Q: The target is the bacterial addiction module antidote protein of the HigA family, with this sequence: METRNNINPRPFQPVSPGCILKEELEARSLPISDFAHKIGLEEFELDKLLNGTLCLSPEIASSLERFLGIPASFWLSLQSAYEEDLDKSDNKGMVRNFLNFVAP

The starting design is an 81-residue minibinder: SEKIVLDLKKRVFLRFKPRLKMIIEELVKDDKNRKEIVRILLRIVDLYVKVNLELAGTEEDTKELNRLIKKFARLIEPYLN

A model of the two together, with the target as the first chain:
């Protein structure tokens, strides 16, 4: 996720799995073209995944687990939360989601 | 199960912190206790990370976290309807 977008006065934006994946690839110094090939995607498909416009499917989640060691369940949970936030994103809804997330 | 997963969850959670602050500031802008409500929010985020994502919280930290969550929920409830 780019920090510049986080200071934008726009309403609360959900975190896509692609934004987390992009950070992870950068941290591991994994070139996009090499990684796309490893997980069976064209570069343009990986680009769409990284910017949040391609759905992170169970097949992609499995590949991410295989190559990054991060469980597929993490990726799928993040994708589900992202899709839910896109559907019902408003300020009050975000506060309710936060309360539900932190509640014991 | 892995420290990697907890670190990723921490990064996701902390990305929301400044945006949650902005949302709450606007939502409670006319509340006489607005600064305290925002302080409680930020304290909840920091304690949640410490207790649940860094696994570095004490029993007292957990009790304080739970107390603050309940207090925050009560203070914000009029603004969520």
């Amino acid at each position: 996720m780019e920090t510049r977008n986080n200071i934008n006065p726009r309403p609360f934006q959900p975190v896509s799995p692609g934004c987390i994946l992009k950070e992870e690839l950068e941290a591991r110094s994994l070139p996009i073209s090499d990684f796309a090939h490893k997980i069976g995607l064209e570069e343009f498909e990986l680009d769409k995944l990284l910017n949040g416009t391609l759905c992170l499917s169970p097949e992609i989640a499995s590949s991410l687990e295989r190559f990054l060691g991060i469980p597929a369940s993490f990726w799928l949970s993040l994708q589900s939360a992202y899709e839910e936030d896109l559907d019902k994103s408003d300020n009050k809804g975000m506060v309710r989601n936060f309360l539900n997330f932190v509640a014991p | 199960s892995e420290k990697i997963v907890l670190d990723l969850k921490k990064r996701v959670f902390l990305r929301f912190k400044p945006r949650l602050k902005m949302i709450i500031e606007e939502l409670v802008k006319d509340d006489k206790n607005r600064k305290e409500i925002v302080r409680i929010l930020l304290r909840i985020v920091d304690l949640y990370v410490k207790v649940n994502l860094e696994l570095a919280g004490t029993e007292e930290d957990t009790k304080e976290l739970n107390r603050l969550i309940k207090k925050f929920a009560r203070l914000i409830e009029p603004y969520l309807n």

Where do the two meet?

A: The binder has three helices. The first runs along a mixed hydrophobic and acidic surface that includes target Phe12, Val15, Glu23, Glu24 and Phe74, and all three touch a target helix carrying Val95, Phe98 and Val102. The structures and the changes in binding described here are predictions, not measurements. Each variant is compared with the template, meaning the best design so far.

Q: In helix 3, binder Leu80 rests against target Lys92 and Val95, with a backbone hydrogen bond to Arg96. What does phenylalanine in place of Leu80 do?

A: Predicted binding is about the same, so the template stands. The ring lies against those same three target residues, suggesting that either hydrophobic side chain can cover this patch.

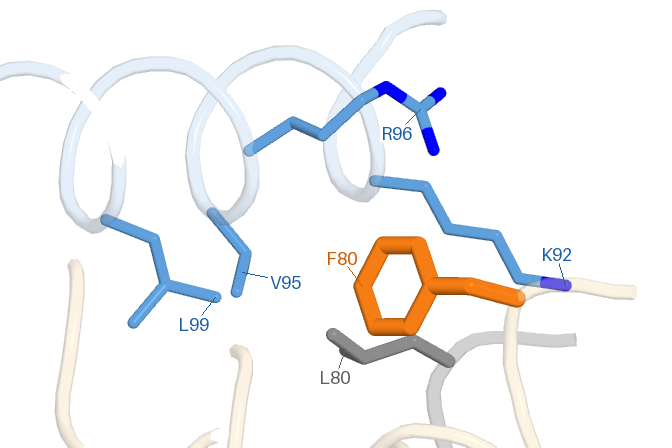
Phenylalanine (orange) in place of binder Leu80 (gray), with target Lys92, Val95, Arg96 and Leu99 in blue. These views use one predicted model apiece and draw its polar contacts as dashes; the discussion ignores those that don't recur across predictions.

Q: And tryptophan in place of Tyr48, a helix 2 residue that touches target Phe101 and Val102?

A: No real change is expected, and tyrosine stays. Tryptophan keeps both partners, while binder Phe13 loses touch with target Val102. The larger ring seems to fit without adding anything useful.

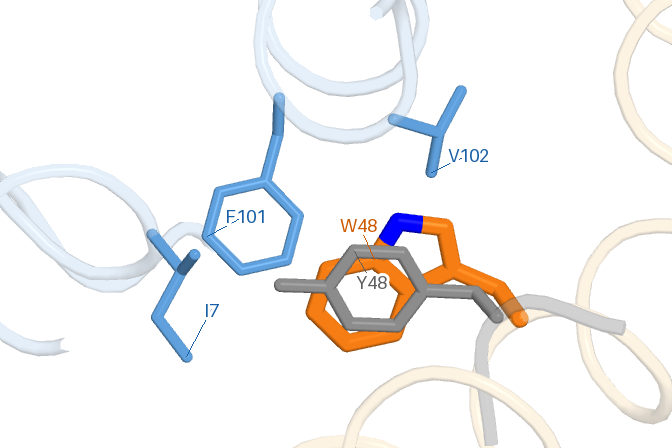
Tryptophan in place of binder Tyr48, beside target Ile7, Phe101 and Val102.

Q: In helix 1, binder Ile4 grazes target Ile70, and binder Arg19 lies against target Phe12 and Gln13. What about asparagine in place of Ile4 with lysine in place of Arg19?

A: The pair is predicted to be neutral and is not kept. Asn4 has no steady partner, and Lys19 only brushes target Met94. The original contacts may have contributed little.

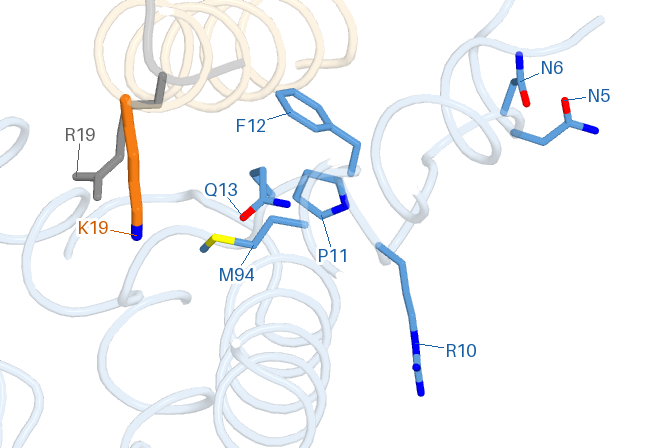
Lysine in place of binder Arg19, with target residues including Phe12, Gln13 and Met94.

Q: Binder Leu20, in helix 1, meets target Phe98. Suppose tyrosine in place of Leu20 comes with valine in place of Tyr48, the neighbor of target Phe101 and Val102?

A: Modelled binding stays level, leaving the template unchanged. Tyr20 reaches target Met94 as well as Phe98, while the smaller Val48 keeps only target Val102. A gain and a loss may cancel, or both may be unimportant.

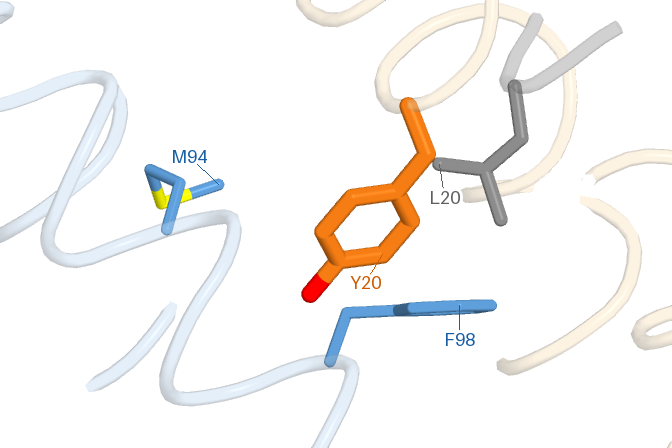
Tyrosine in place of binder Leu20, next to target Met94 and Phe98.

Q: Binder Arg11, in helix 1, forms salt bridges with target Glu23 and Glu24. What happens with proline in place of Arg11?

A: This is expected to hurt, so arginine stays. No reliable bound arrangement emerges, which leaves the new contacts unknown. Proline cannot pair with the glutamates, and it may also distort the helix because it lacks a backbone amide hydrogen.

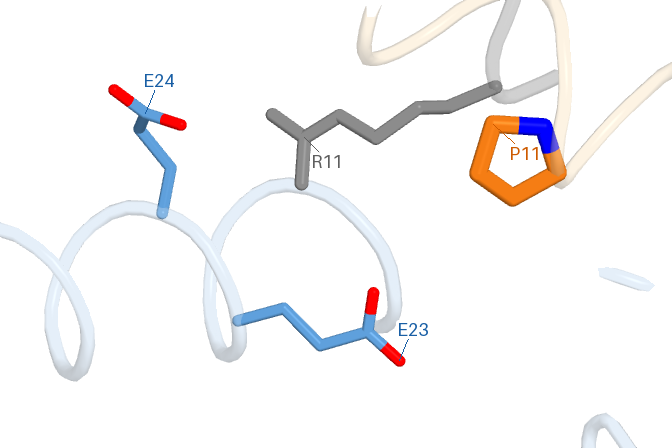
Proline in place of binder Arg11, with target Glu23 and Glu24.

Q: What about tyrosine in place of Arg11, facing the same two glutamates?

A: It too is expected to hurt and is set aside, again with the binder's placement uncertain. Tyrosine fits a helix much more easily than proline does, so the likeliest shared cause is the loss of positive charge beside the acidic pair.

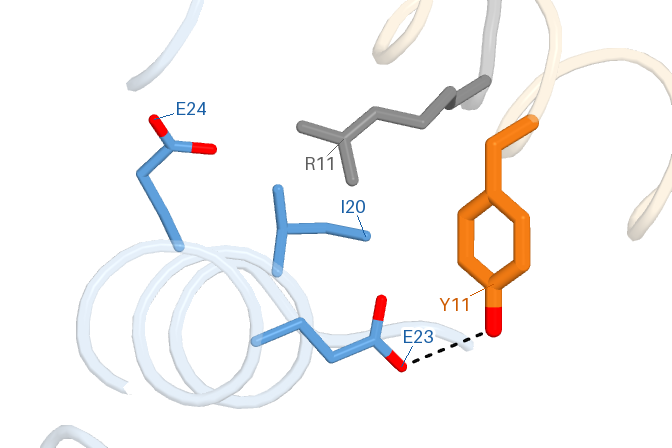
Tyrosine in place of binder Arg11, with target Ile20, Glu23 and Glu24.

Q: At the binder's tail, Asn81 makes a backbone hydrogen bond to target Lys92. How does tyrosine in place of Asn81 fare?

A: The prediction hardly moves, and asparagine remains. Tyrosine loses the bond and only skims target Lys92, which suggests that little depends on this terminal contact.

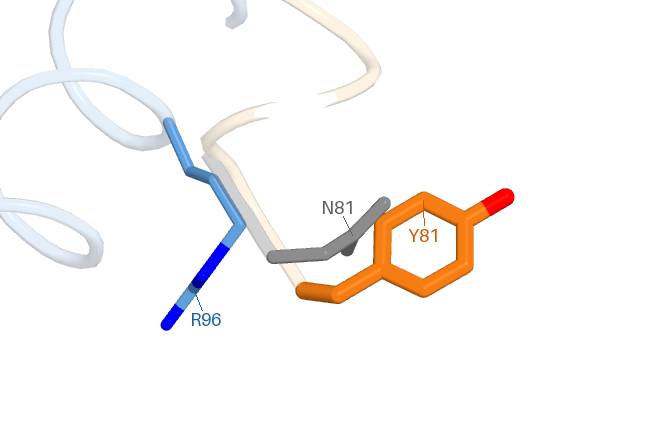
Tyrosine in place of binder Asn81, near target Arg96.

Q: Binder Arg15, in helix 1, touches target Val15 and Cys19 and forms a salt bridge with Glu23. What does phenylalanine in place of Arg15 do?

A: It is expected to make little difference and is not adopted. The ring makes only glancing contact with target Cys19 and Glu23. This salt bridge appears dispensable, perhaps because binder Arg11 still pairs with the same glutamate.

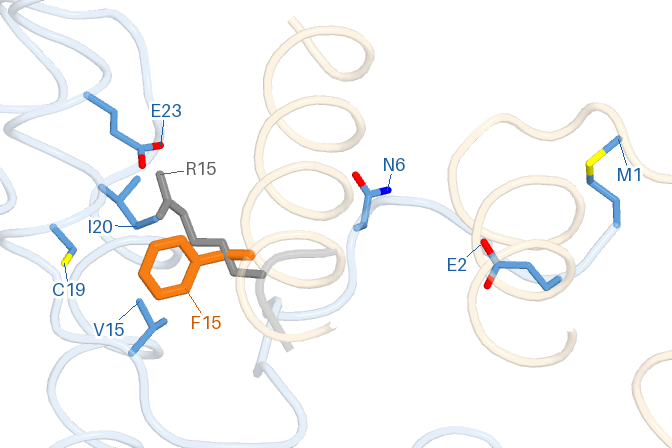
Phenylalanine in place of binder Arg15, with target residues including Val15, Cys19, Ile20 and Glu23.

Q: Take lysine in place of Arg15 together with tyrosine in place of Arg19. That changes the binder residues facing target Glu23 and Phe12, respectively. What follows?

A: Together they are expected to help, and this variant becomes the template. Lys15 keeps the salt bridge and the earlier packing, and adds target Ile20. Tyr19 lies against target Arg10, Phe12 and Met94 and hydrogen-bonds to Arg10. Lysine offers a charge on a flexible hydrocarbon stem, and tyrosine a broad ring with a polar tip. Both plausibly suit this mixed surface, but neither can be credited alone.

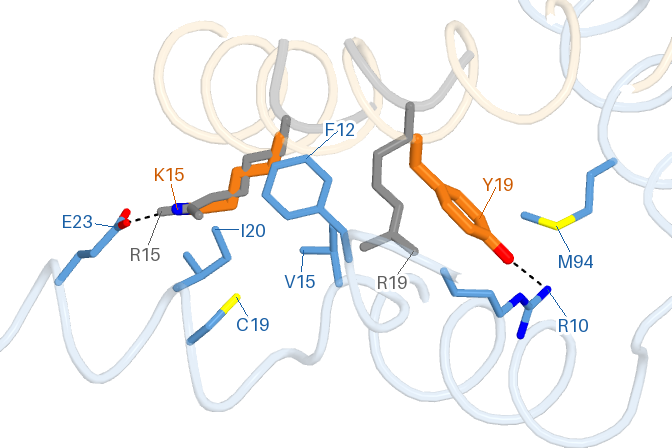
Lysine in place of binder Arg15 and tyrosine in place of Arg19, with target residues including Arg10, Phe12, Ile20, Glu23 and Met94.

Q: In helix 3, binder Phe72 contacts target Phe98 and Leu99, while binder Ala73 just reaches that leucine. What about valine in place of Phe72 with tryptophan in place of Ala73?

A: Computed binding is much the same, so neither is carried forward. Val72 retains only faint contact with target Leu99, which Trp73 now covers. One large ring may be compensating for the removal of another.

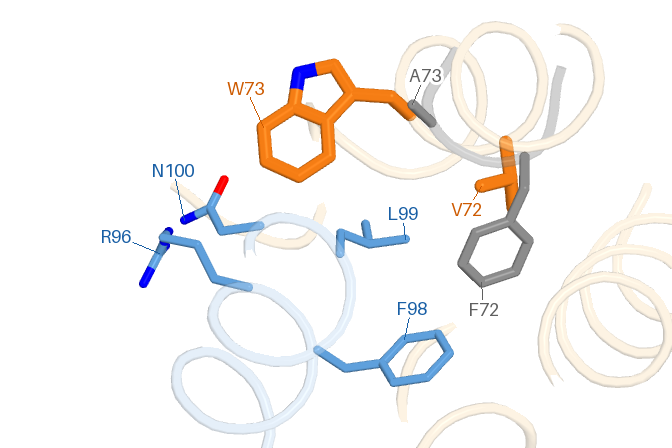
Valine in place of binder Phe72 and tryptophan in place of Ala73, with target Arg96, Phe98, Leu99 and Asn100.

Q: In the current template, Phe16 of helix 1 only brushes target Val15, Asp85 and Met94. What does lysine in place of Phe16 do?

A: The substitution is expected to help, and it joins the template. Lys16 settles against target Val15 and forms a salt bridge with Asp85. The likely reason is that a loosely fitted ring gives way to a side chain that serves both the nonpolar neighbor and the acidic one.

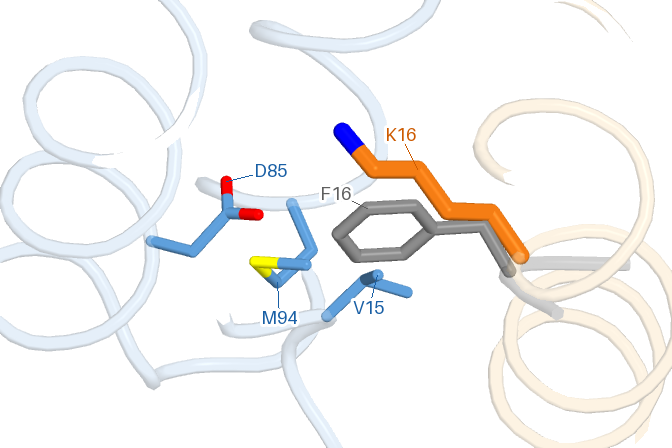
Lysine in place of binder Phe16, with target Val15, Asp85 and Met94.

Q: Farther along helix 1, binder Ile23 touches target Asn91 and Met94. And valine in place of Ile23?

A: The predicted effect is negligible, and the template keeps isoleucine. Valine, one carbon smaller, still meets target Asn91 but no longer Met94, so that extra reach seems unnecessary.

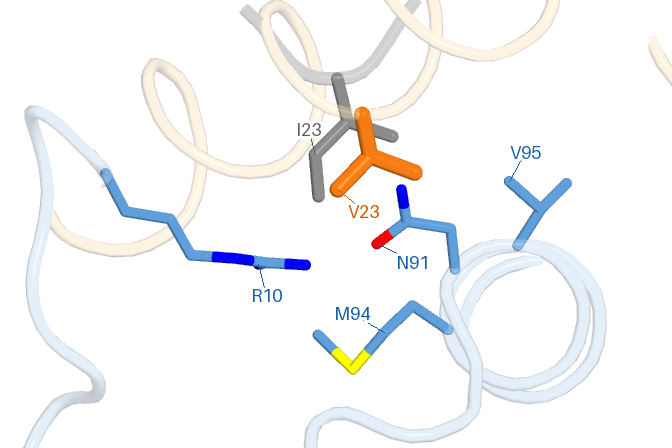
Valine in place of binder Ile23, with target Arg10, Asn91, Met94 and Val95.

Q: Binder Val5, in helix 1, sits against target Pro71, and binder Tyr79, in helix 3, grazes target Lys92. What about tryptophan in place of Val5 with glutamine in place of Tyr79?

A: That combination is expected to hurt badly and is dropped. Trp5 touches target Pro71 and Phe74, and Gln79 makes a backbone hydrogen bond to target Lys92. Elsewhere, helix 1 loses contacts with target Val15, Val102 and Asn91. The bulky tryptophan might displace the helix, or removing the tyrosine might weaken the binder's fold. Some of the same losses occur in neutral variants, so the contacts do not explain the size of the effect.

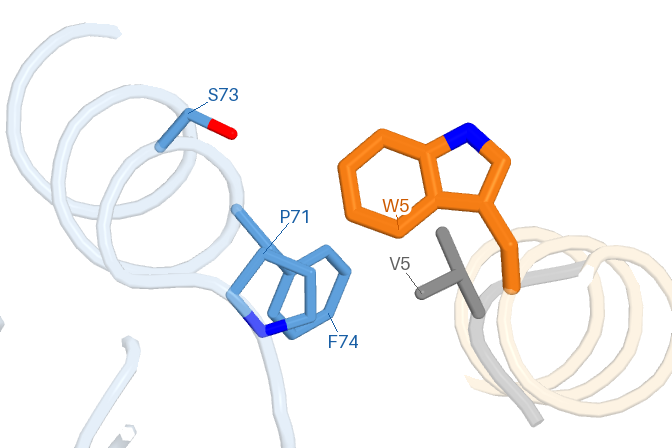
Tryptophan in place of binder Val5, with target Pro71, Ser73 and Phe74.

Q: Binder Ile23 still touches target Asn91 and Met94, and binder Leu41, in helix 2, touches target Phe98. How about alanine in place of Ile23 with phenylalanine in place of Leu41?

A: This pair is expected to help, and both enter the template. Ala23 keeps target Asn91, and Phe41 meets target Phe98. Binder Leu20 gains target Met94, while binder Ile24 and Leu27 gain target Val95. A smaller side chain may let helix 1 settle closer, and two aromatic rings may pack well together, but the contributions cannot be separated.

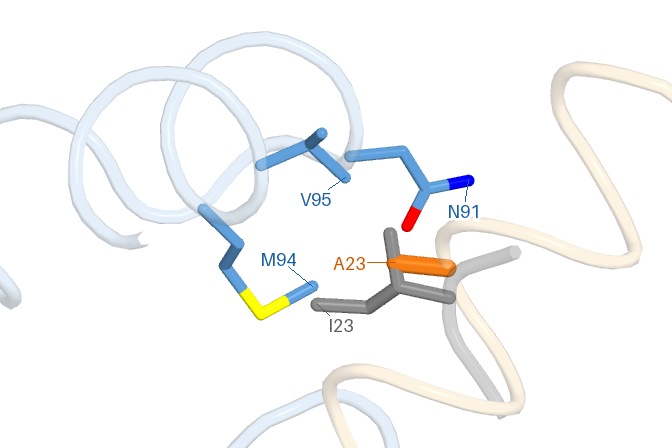
Alanine in place of binder Ile23, with target Asn91, Met94 and Val95.

Q: Binder Leu8, in helix 1, nestles among target Glu24, Ile70 and Phe74. What happens with alanine in place of Leu8?

A: It is expected to hurt a great deal, so leucine stays. Alanine reaches only target Phe74. Binder Ile4 and Lys9 pick up contacts nearby, but a lone methyl group probably leaves a hydrophobic hollow that they cannot fill.

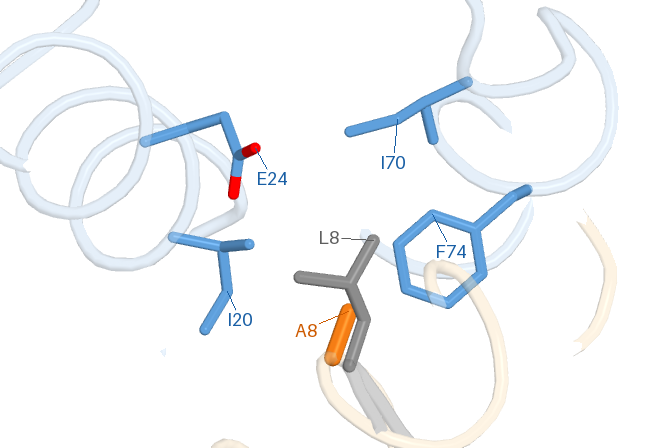
Alanine in place of binder Leu8, with target Ile20, Glu24, Ile70 and Phe74.

Q: Back at the tail, with its backbone hydrogen bond to target Lys92, what about glutamine in place of Asn81?

A: Binding is predicted to be essentially unchanged, and the template stands. Glutamine preserves the bond, as seems reasonable for a similar amide just one carbon longer.

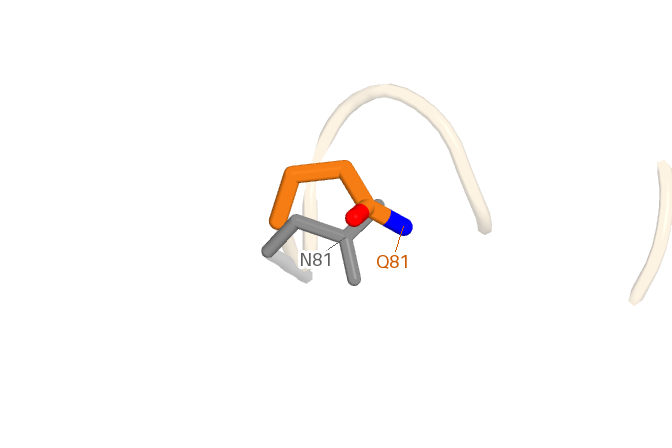
Glutamine in place of binder Asn81, with no target residue near enough to be shown.

Q: In helix 1, binder Lys9 lightly touches target Phe74, and binder Glu26 lightly touches target Asn91. What of tyrosine in place of Lys9 with arginine in place of Glu26?

A: The two together are expected to hurt, and neither is kept. Tyr9 lies on target Phe74 and hydrogen-bonds to Ser77, while Arg26 rests against target Asn91. Binder Leu8 loses contact with target Glu24, which may matter, but the contacts mostly increase and give no clear explanation.

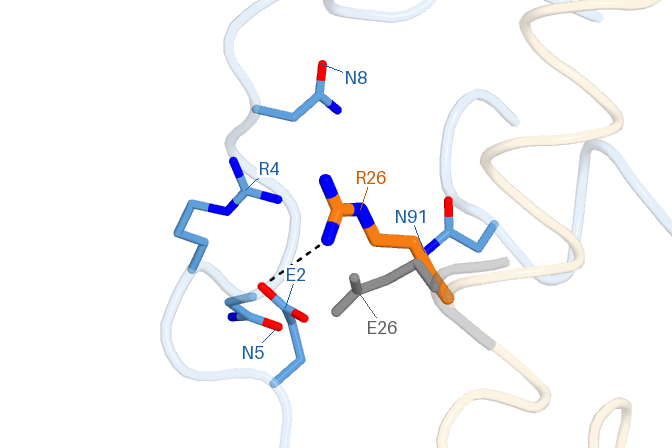
Arginine in place of binder Glu26, with target Glu2, Arg4, Asn5, Asn8 and Asn91.

Q: Which design ranks highest overall?

A: The one with lysine in place of both Arg15 and Phe16, tyrosine in place of Arg19, alanine in place of Ile23 and phenylalanine in place of Leu41. It is predicted to bind far better than the start, and its interface is modelled with confidence.

Its sequence is: SEKIVLDLKKRVFLKKKPYLKMAIEELVKDDKNRKEIVRIFLRIVDLYVKVNLELAGTEEDTKELNRLIKKFARLIEPYLN

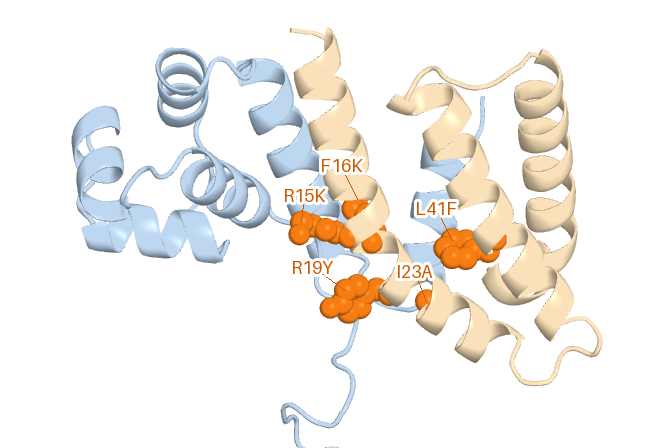
The whole final complex, with the target pale blue, the binder pale orange and the side chains that differ from the start as orange spheres.

Q: So what does this target want from a binder?

A: The predictions favor a first helix that matches both charge and shape. Binder position 8 needs a substantial hydrophobic side chain, such as leucine, against target Ile70 and Phe74. Arginine suits position 11, opposite target Glu23 and Glu24, and lysine suits position 16, opposite target Asp85. Binder Lys15 and Tyr19 are favored as a pair, with the tyrosine ending up against target Pro11 and Phe12. So are binder Ala23 and Phe41, the latter joining binder Phe13, Leu20 and Phe72 in a hydrophobic cluster around target Phe98.

Binder positions 48, 80 and 81 appear tolerant, with no predicted gain from larger side chains. The changes to avoid are shrinking Leu8, removing the charge of Arg11, and combining Trp5 with Gln79 or Tyr9 with Arg26, even though those pairs add local contacts.